# Reading a minibinder interface on the KH-like domain of Der

A tyrosine on one of the target's strands touches four side chains of the starting binder. The target is the KH-like domain of the GTPase Der from Streptococcus thermophilus, and its partner is a helical, 94-residue minibinder. Every structure and outcome here is computed, and none comes from experiment.

Target: RRISSAVLNDVIMDAIAINPTPTDKGKRLKIFYGTQVSVKPPTFVIFVNEEELMHFSYMRFLENQIRQAFGFEGTPIHLIARKRK

Starting binder: SRRERIFDYMDELLDALLEANLEYKYLLENKPEKYTEPEASLLSAETKAAIEEALDALASIYDDFLEDVDALPEDDEEGLDAVGRRHIAAVRAQ

Here is the predicted structure of the unmutated complex.
Amino acid sequence: RRISSAVLNDVIMDAIAINPTPTDKGKRLKIFYGTQVSVKPPTFVIFVNEEELMHFSYMRFLENQIRQAFGFEGTPIHLIARKRK
Amino acid sequence: SRRERIFDYMDELLDALLEANLEYKYLLENKPEKYTEPEASLLSAETKAAIEEALDALASIYDDFLEDVDALPEDDEEGLDAVGRRHIAAVRAQ
């Protein structure tokens, strides 16, 4: 099942409002946008300023928000953080 | 809304990239579990580099599109459609 990027990014922005992105070594994780690149399993690329700032705990939080928003409960989903610039 | 239309064009650009580049389509559709999990170390260095190249190509296509969109007045809906169609056509022609 493919999720439109518009809807996906609304969920991502809501998630950031609930739980702001982490700061590490004086830098804050910035999420530019996400997109779904495959469906089996659902796989989402999250474009960021620095891949290492996407800590495991924050990635798990985003996974849970996406899973809950789109009804993927009990389904493995995958997030890939990729540096954009 | 403008935001929704921008993301809709980005989804079409992804589709155009994957239609024009079957190796990228294969890599992104057939690797996800192993690439993003602790077992990612089971992939060869060449396979990881190829996946990263596909993701970088997608990022480059998005960056080029968004740069042209940023140059438009915010209320220029016809301009947005022209930019979107032009970039989609360019990806298809590669």
């Amino acid at each position: 099942r493919r999720i439109s990027s518009a809807v996906l990014n609304d969920v991502i922005m809501d998630a950031i409002a609930i739980n702001p992105t982490p700061t590490d070594k004086g830098k804050r994780l910035k999420i530019f946008y996400g997109t779904q690149v495959s469906v089996k399993p659902p796989t989402f690329v999250i474009f960021v300023n620095e891949e290492e700032l996407m800590h495991f705990s924050y990635m798990r939080f985003l996974e849970n928000q996406i899973r809950q928003a789109f009804g993927f409960e009990g389904t493995p989903i995958h997030l890939i953080a990729r540096k954009r610039k | 809304s403008r935001r929704e239309r921008i993301f809709d064009y980005m989804d079409e650009l992804l589709d155009a990239l994957l239609e024009a580049n079957l190796e990228y389509k294969y890599l992104l559709e057939n690797k996800p579990e192993k690439y993003t999990e602790p077992e990612a170390s089971l992939l060869s260095a060449e396979t990881k580099a190829a996946i990263e190249e596909a993701l970088d190509a997608l990022a480059s296509i998005y960056d080029d599109f968004l740069e042209d969109v940023d140059a438009l007045p915010e209320d220029d809906e016809e301009g947005l459609d022209a930019v979107g169609r032009r970039h989609i056509a360019a990806v298809r022609a590669q």

That tyrosine is target Tyr33, met by binder Phe7 and Met10 in helix 1 and Tyr62 and Leu66 in helix 4. Each design changes the best binder so far, called the reference, and is compared with it.

## 1. Phe7→Val/Pro32→Asn/Glu33→Met/Glu37→Val

This design ranks far worse than the start, which remains the reference. The binder sits differently: its residue 7 leaves target Ser5, Ala6, Asn9 and Tyr33 for Val37, Val45, Phe47 and Arg82. In binder helix 2, residues 32 and 33 leave target Pro41, Thr43 and His78. No single change can be blamed for the shift.

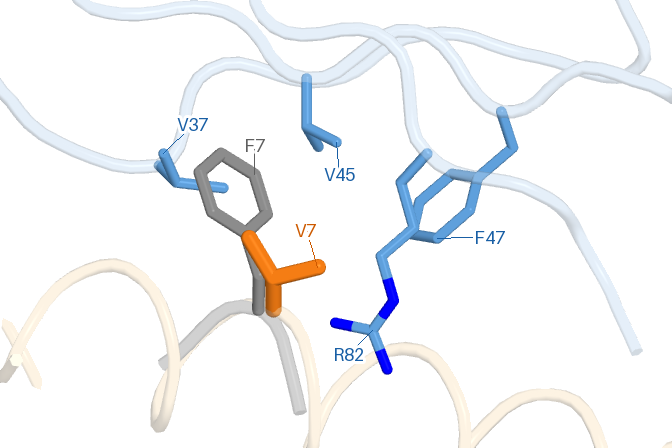
Phe7→Val near target Val37, Val45, Phe47 and Arg82, with the old binder laid onto the new pose (old side chain gray, new orange, target blue). Each close-up shows one of several predicted models, with close polar atoms joined by dashes; a bond that most other predictions lack is treated as absent in the text.

## 2. Leu28→Phe/Glu33→Ala/Glu37→Ser/Asp63→Asn

Together these changes rank better and become the reference. In helix 2, binder Phe28 rests against target Val37 and makes a backbone hydrogen bond to Ser38, both of which leucine only grazed. Binder Ala33 keeps its contact with target His78, and the binder's loop residue 37 still has no lasting partner. Binder Asn63 gives up a salt bridge to target Arg84. The closer fit at 28 may help, as may shedding three negative charges.

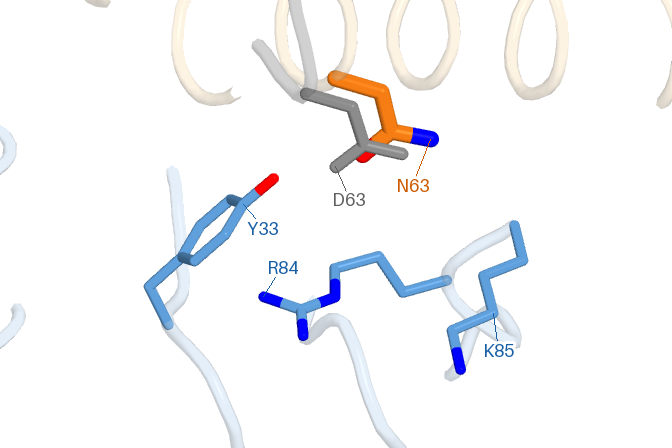
Asp63→Asn beside target Tyr33, Arg84 and Lys85.

## 3. Thr36→Ala/Ala59→Asn

The pair ranks far worse and is dropped. The binder can no longer be placed reliably on the target. In the reference, binder Thr36 has no consistent contact and Ala59 only brushes target Phe47, so the old contacts do not explain the fall.

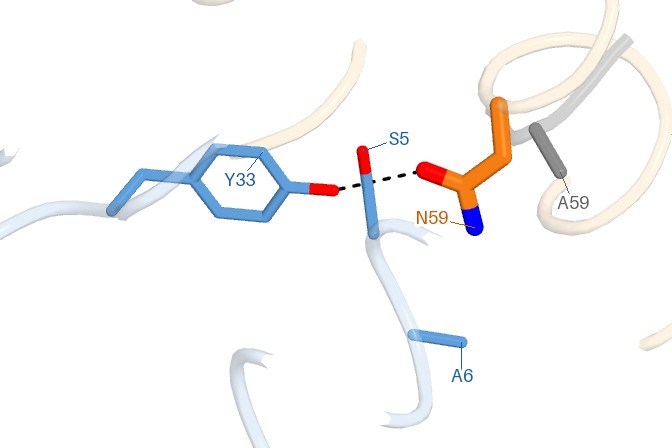
Ala59→Asn with target Ser5, Ala6 and Tyr33, the old binder laid onto the new pose.

## 4. Glu4→Ala/Ala59→Asn

This combination ranks better, and both changes carry forward. Binder residue 4 skims target Ala6 before and after. Binder Asn59 reaches from helix 4 to target Phe47 and Arg84 and hydrogen-bonds to the backbone of Lys83 and Lys85. An amide suits exposed backbone because it can both donate and accept hydrogen bonds, though its contribution is not isolated here. Since design 3 shares Asn59, suspicion there falls on Thr36→Ala.

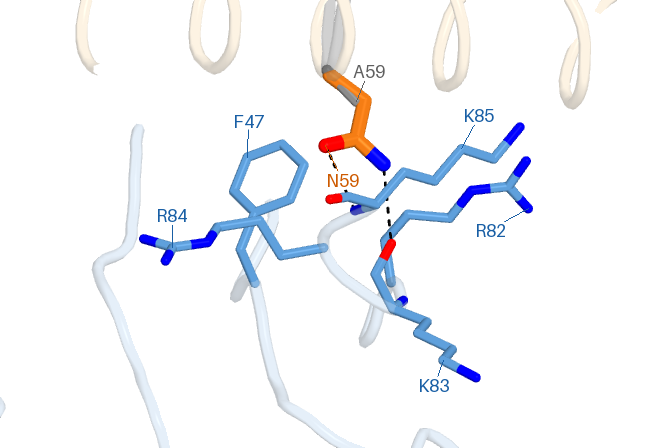
Ala59→Asn among target Phe47, Arg82, Lys83, Arg84 and Lys85.

## 5. Phe7→Leu/Asp56→Tyr

The result ranks far worse, so the reference stands. Binder Leu7 retains target Ser5, Ala6 and Asn9 but loses Tyr33. In helix 4, binder Asp56 forms salt bridges with target Arg82 and Lys85, which the neutral tyrosine hardly meets. Losing that charge pairing is a plausible cost.

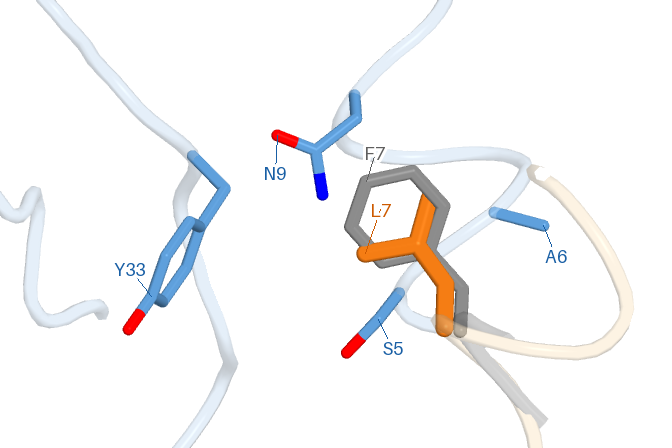
Phe7→Leu beside target Ser5, Ala6, Asn9 and Tyr33.

## 6. Pro32→Ile

This single change ranks better and joins the reference. Where the binder's proline lies against target Thr43 and His78, isoleucine spans Val37, Thr43 and Ile80. Its branched hydrocarbon probably fits this largely nonpolar strand surface more fully.

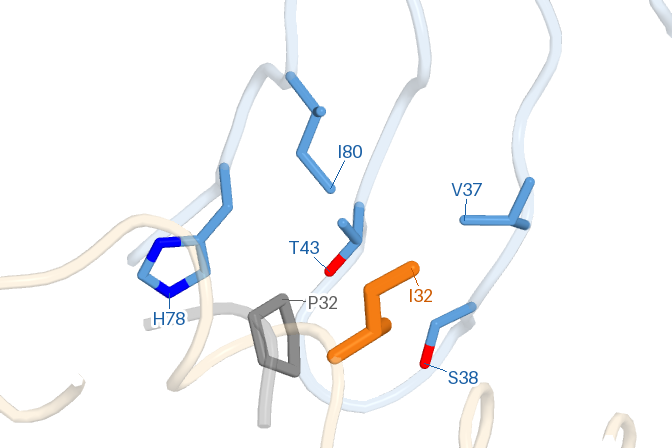
Pro32→Ile with target Val37, Ser38, Thr43, His78 and Ile80.

## 7. Phe7→Ala

Alanine ranks worse, and phenylalanine stays. The methyl group reaches target Ser5 and Ala6 but not Asn9 or Tyr33, and binder Arg3 loses its salt bridge to target Asp10. Position 7 appears to need a larger side chain to cover this patch.

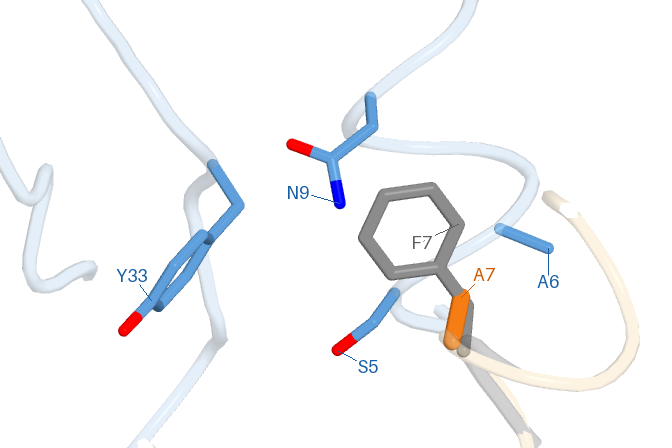
Phe7→Ala facing target Ser5, Ala6, Asn9 and Tyr33.

## 8. Phe7→Tyr/Thr36→Phe

The design ranks about level with the reference and is not adopted. Binder Tyr7 preserves all four of phenylalanine's partners. Binder Phe36 still meets target Ile80 but lacks threonine's hydrogen bond to His78, suggesting that this bond is dispensable.

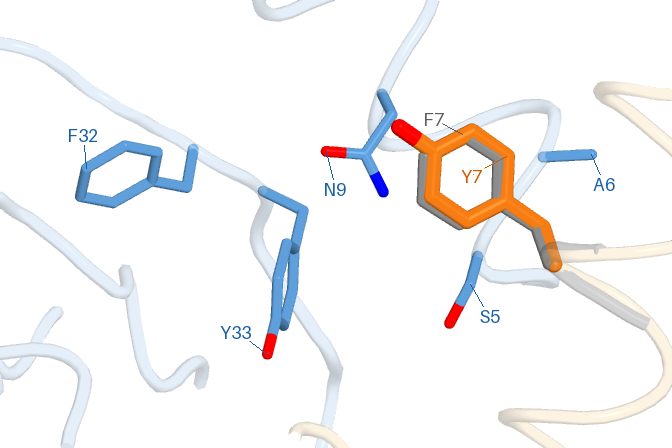
Phe7→Tyr near target Ser5, Ala6, Asn9, Phe32 and Tyr33.

## 9. Phe28→Leu/Ala33→Glu

Restoring these two starting residues ranks slightly worse, leaving the reference in place. Binder Leu28 keeps the backbone bond to target Ser38 but loses the packing against Val37. Binder Glu33 holds target Pro41 but lets go of His78. Either loss could account for the small decline.

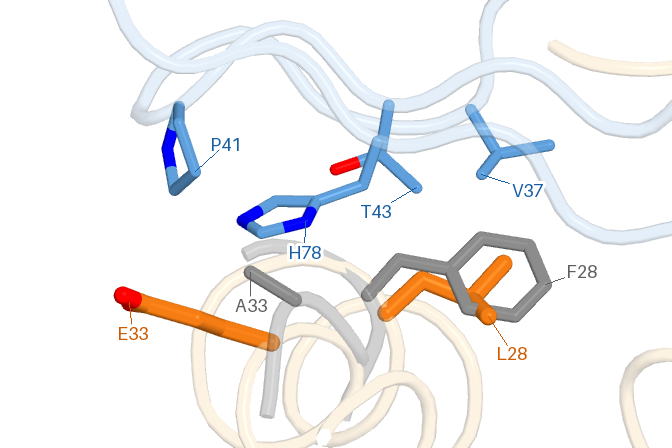
Phe28→Leu/Ala33→Glu with target Val37, Pro41, Thr43 and His78.

## 10. Arg3→Asn

The ranking hardly moves, and Arg3 is retained. Asparagine forfeits the salt bridge to target Asp10 and finds no regular partner. That bridge may be worth little, or gains elsewhere, such as binder Tyr35 against target Ile80, may offset it.

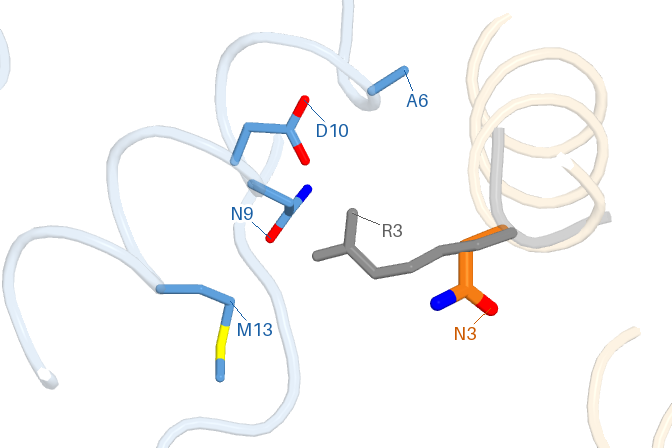
Arg3→Asn near target Ala6, Asn9, Asp10 and Met13.

## 11. Glu29→Asp/Ala33→Gly/Glu52→Ser/Asn59→Gly

These four changes rank about the same, and none is kept. Binder residue 29 stays peripheral, while Gly33 trades packing for a backbone hydrogen bond to target His78. Binder Ser52 replaces a salt bridge to target Arg82 with hydrogen bonds. Binder Gly59 loses the bonds to target Lys83 and Lys85, so asparagine there seems replaceable, at least in this company.

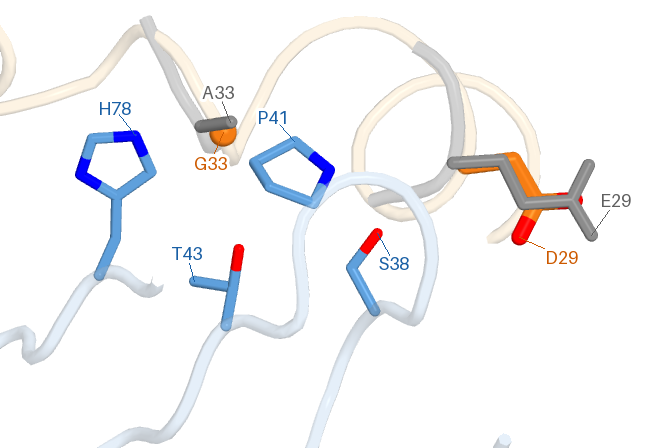
Glu29→Asp/Ala33→Gly beside target Ser38, Pro41, Thr43 and His78.

## 12. Asp56→Trp/Leu58→Ser

This design ranks far worse and is set aside. Binder Trp56 leans on target Lys85 but cannot form aspartate's salt bridge with Arg82. The small, polar binder Ser58 scarcely reaches target Phe47, against which leucine packs. Both designs that replace Asp56 fall sharply, which suggests that it matters, although each carries a second change.

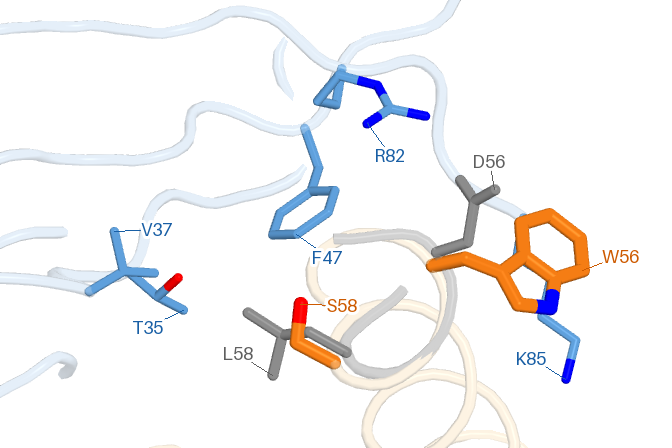
Asp56→Trp/Leu58→Ser with target Thr35, Val37, Phe47, Arg82 and Lys85.

## 13. Ile32→Ser/Asn59→Trp

The pair ranks worse, and the reference holds. Binder Ser32 loses target Val37 and only grazes Thr43 and Ile80. Binder Trp59 spreads over target Phe32, Tyr33, Phe47, Arg84 and Lys85, but gives up asparagine's hydrogen bonds to the backbone. The broader contact apparently does not make up for these losses.

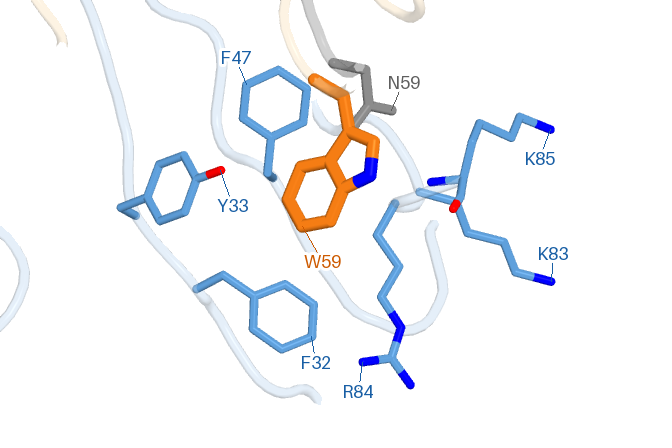
Asn59→Trp among target Phe32, Tyr33, Phe47, Lys83, Arg84 and Lys85.

## 14. Phe7→Gln/Ile32→Leu

The outcome is roughly a tie, so the reference is unchanged. Binder Gln7 covers target Ser5, Ala6 and Asn9 without Tyr33, and binder Leu32 keeps only target Thr43. Binder Leu14 and Tyr35 pick up target Val37 and Ile80, perhaps compensating. An aromatic ring at 7 thus looks optional, which points more toward Asp56→Tyr as the trouble in design 5.

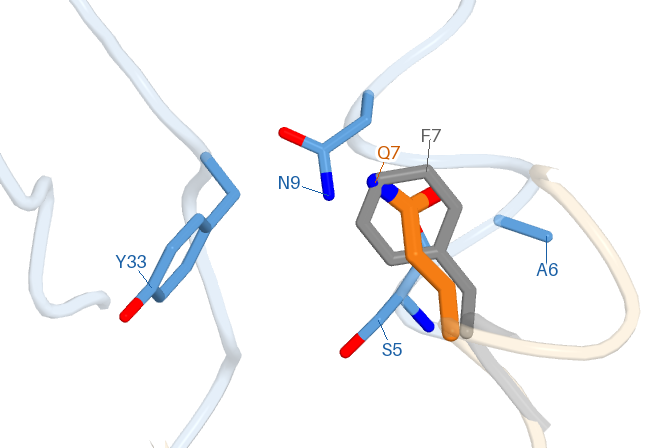
Phe7→Gln beside target Ser5, Ala6, Asn9 and Tyr33.

## 15. Leu14→His/Ala33→Thr

This design ranks about even and does not replace the reference. Binder His14 hydrogen-bonds to target Arg2 and meets Val37, where leucine makes only faint contacts. Binder Thr33 adds hydrogen bonds to target Thr43 and His78. Meanwhile, binder Glu52 loses its salt bridge to target Arg82, and binder Leu58 its packing against target Phe47. New hydrogen bonds must also repay the cost of displacing water, which may limit their value.

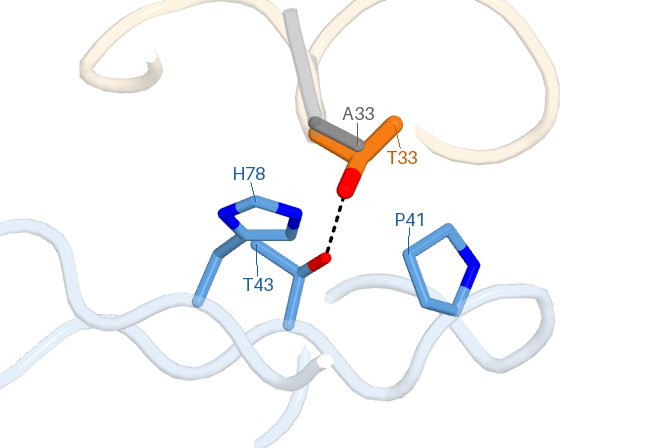
Ala33→Thr with target Pro41, Thr43 and His78.

## The best design and what the target wants

Design 6 is the best overall and ranks far better than the start. It carries Glu4→Ala/Leu28→Phe/Pro32→Ile/Glu33→Ala/Glu37→Ser/Ala59→Asn/Asp63→Asn, and its interface is predicted with confidence.

Final binder: SRRARIFDYMDELLDALLEANLEYKYLFENKIAKYTSPEASLLSAETKAAIEEALDALNSIYNDFLEDVDALPEDDEEGLDAVGRRHIAAVRAQ

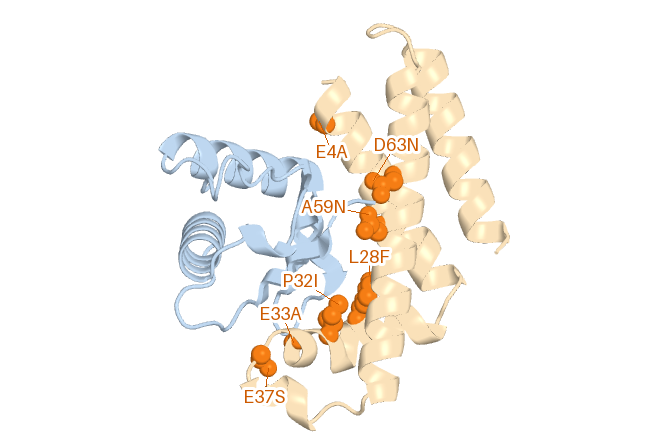
The final complex, with the target pale blue, the binder pale orange and side chains that differ from the start as orange spheres.

In binder helix 1, the predictions favor a sizeable side chain at 7 against target Ser5, Ala6 and Asn9. Phenylalanine serves, and tyrosine and glutamine are tolerated in the combinations tried. In helix 2, they favor a branched nonpolar residue at 32, with isoleucine covering target Val37, Thr43 and Ile80. More tentatively, they favor phenylalanine at binder position 28 and something larger than alanine at 36.

In helix 4, the favored pattern is binder Asp56 paired with target Arg82, binder Leu58 against target Phe47, and binder Tyr62 and Leu66, never varied, against target Tyr33. Binder Asn59 suits the backbone at the target's end without appearing essential.

The predictions argue against alanine at binder position 7 and, from combined changes only, against bulky aromatics at 56 or serine at 32 or 58. Extra hydrogen bonds from binder positions 14 and 33 bring no clear predicted gain.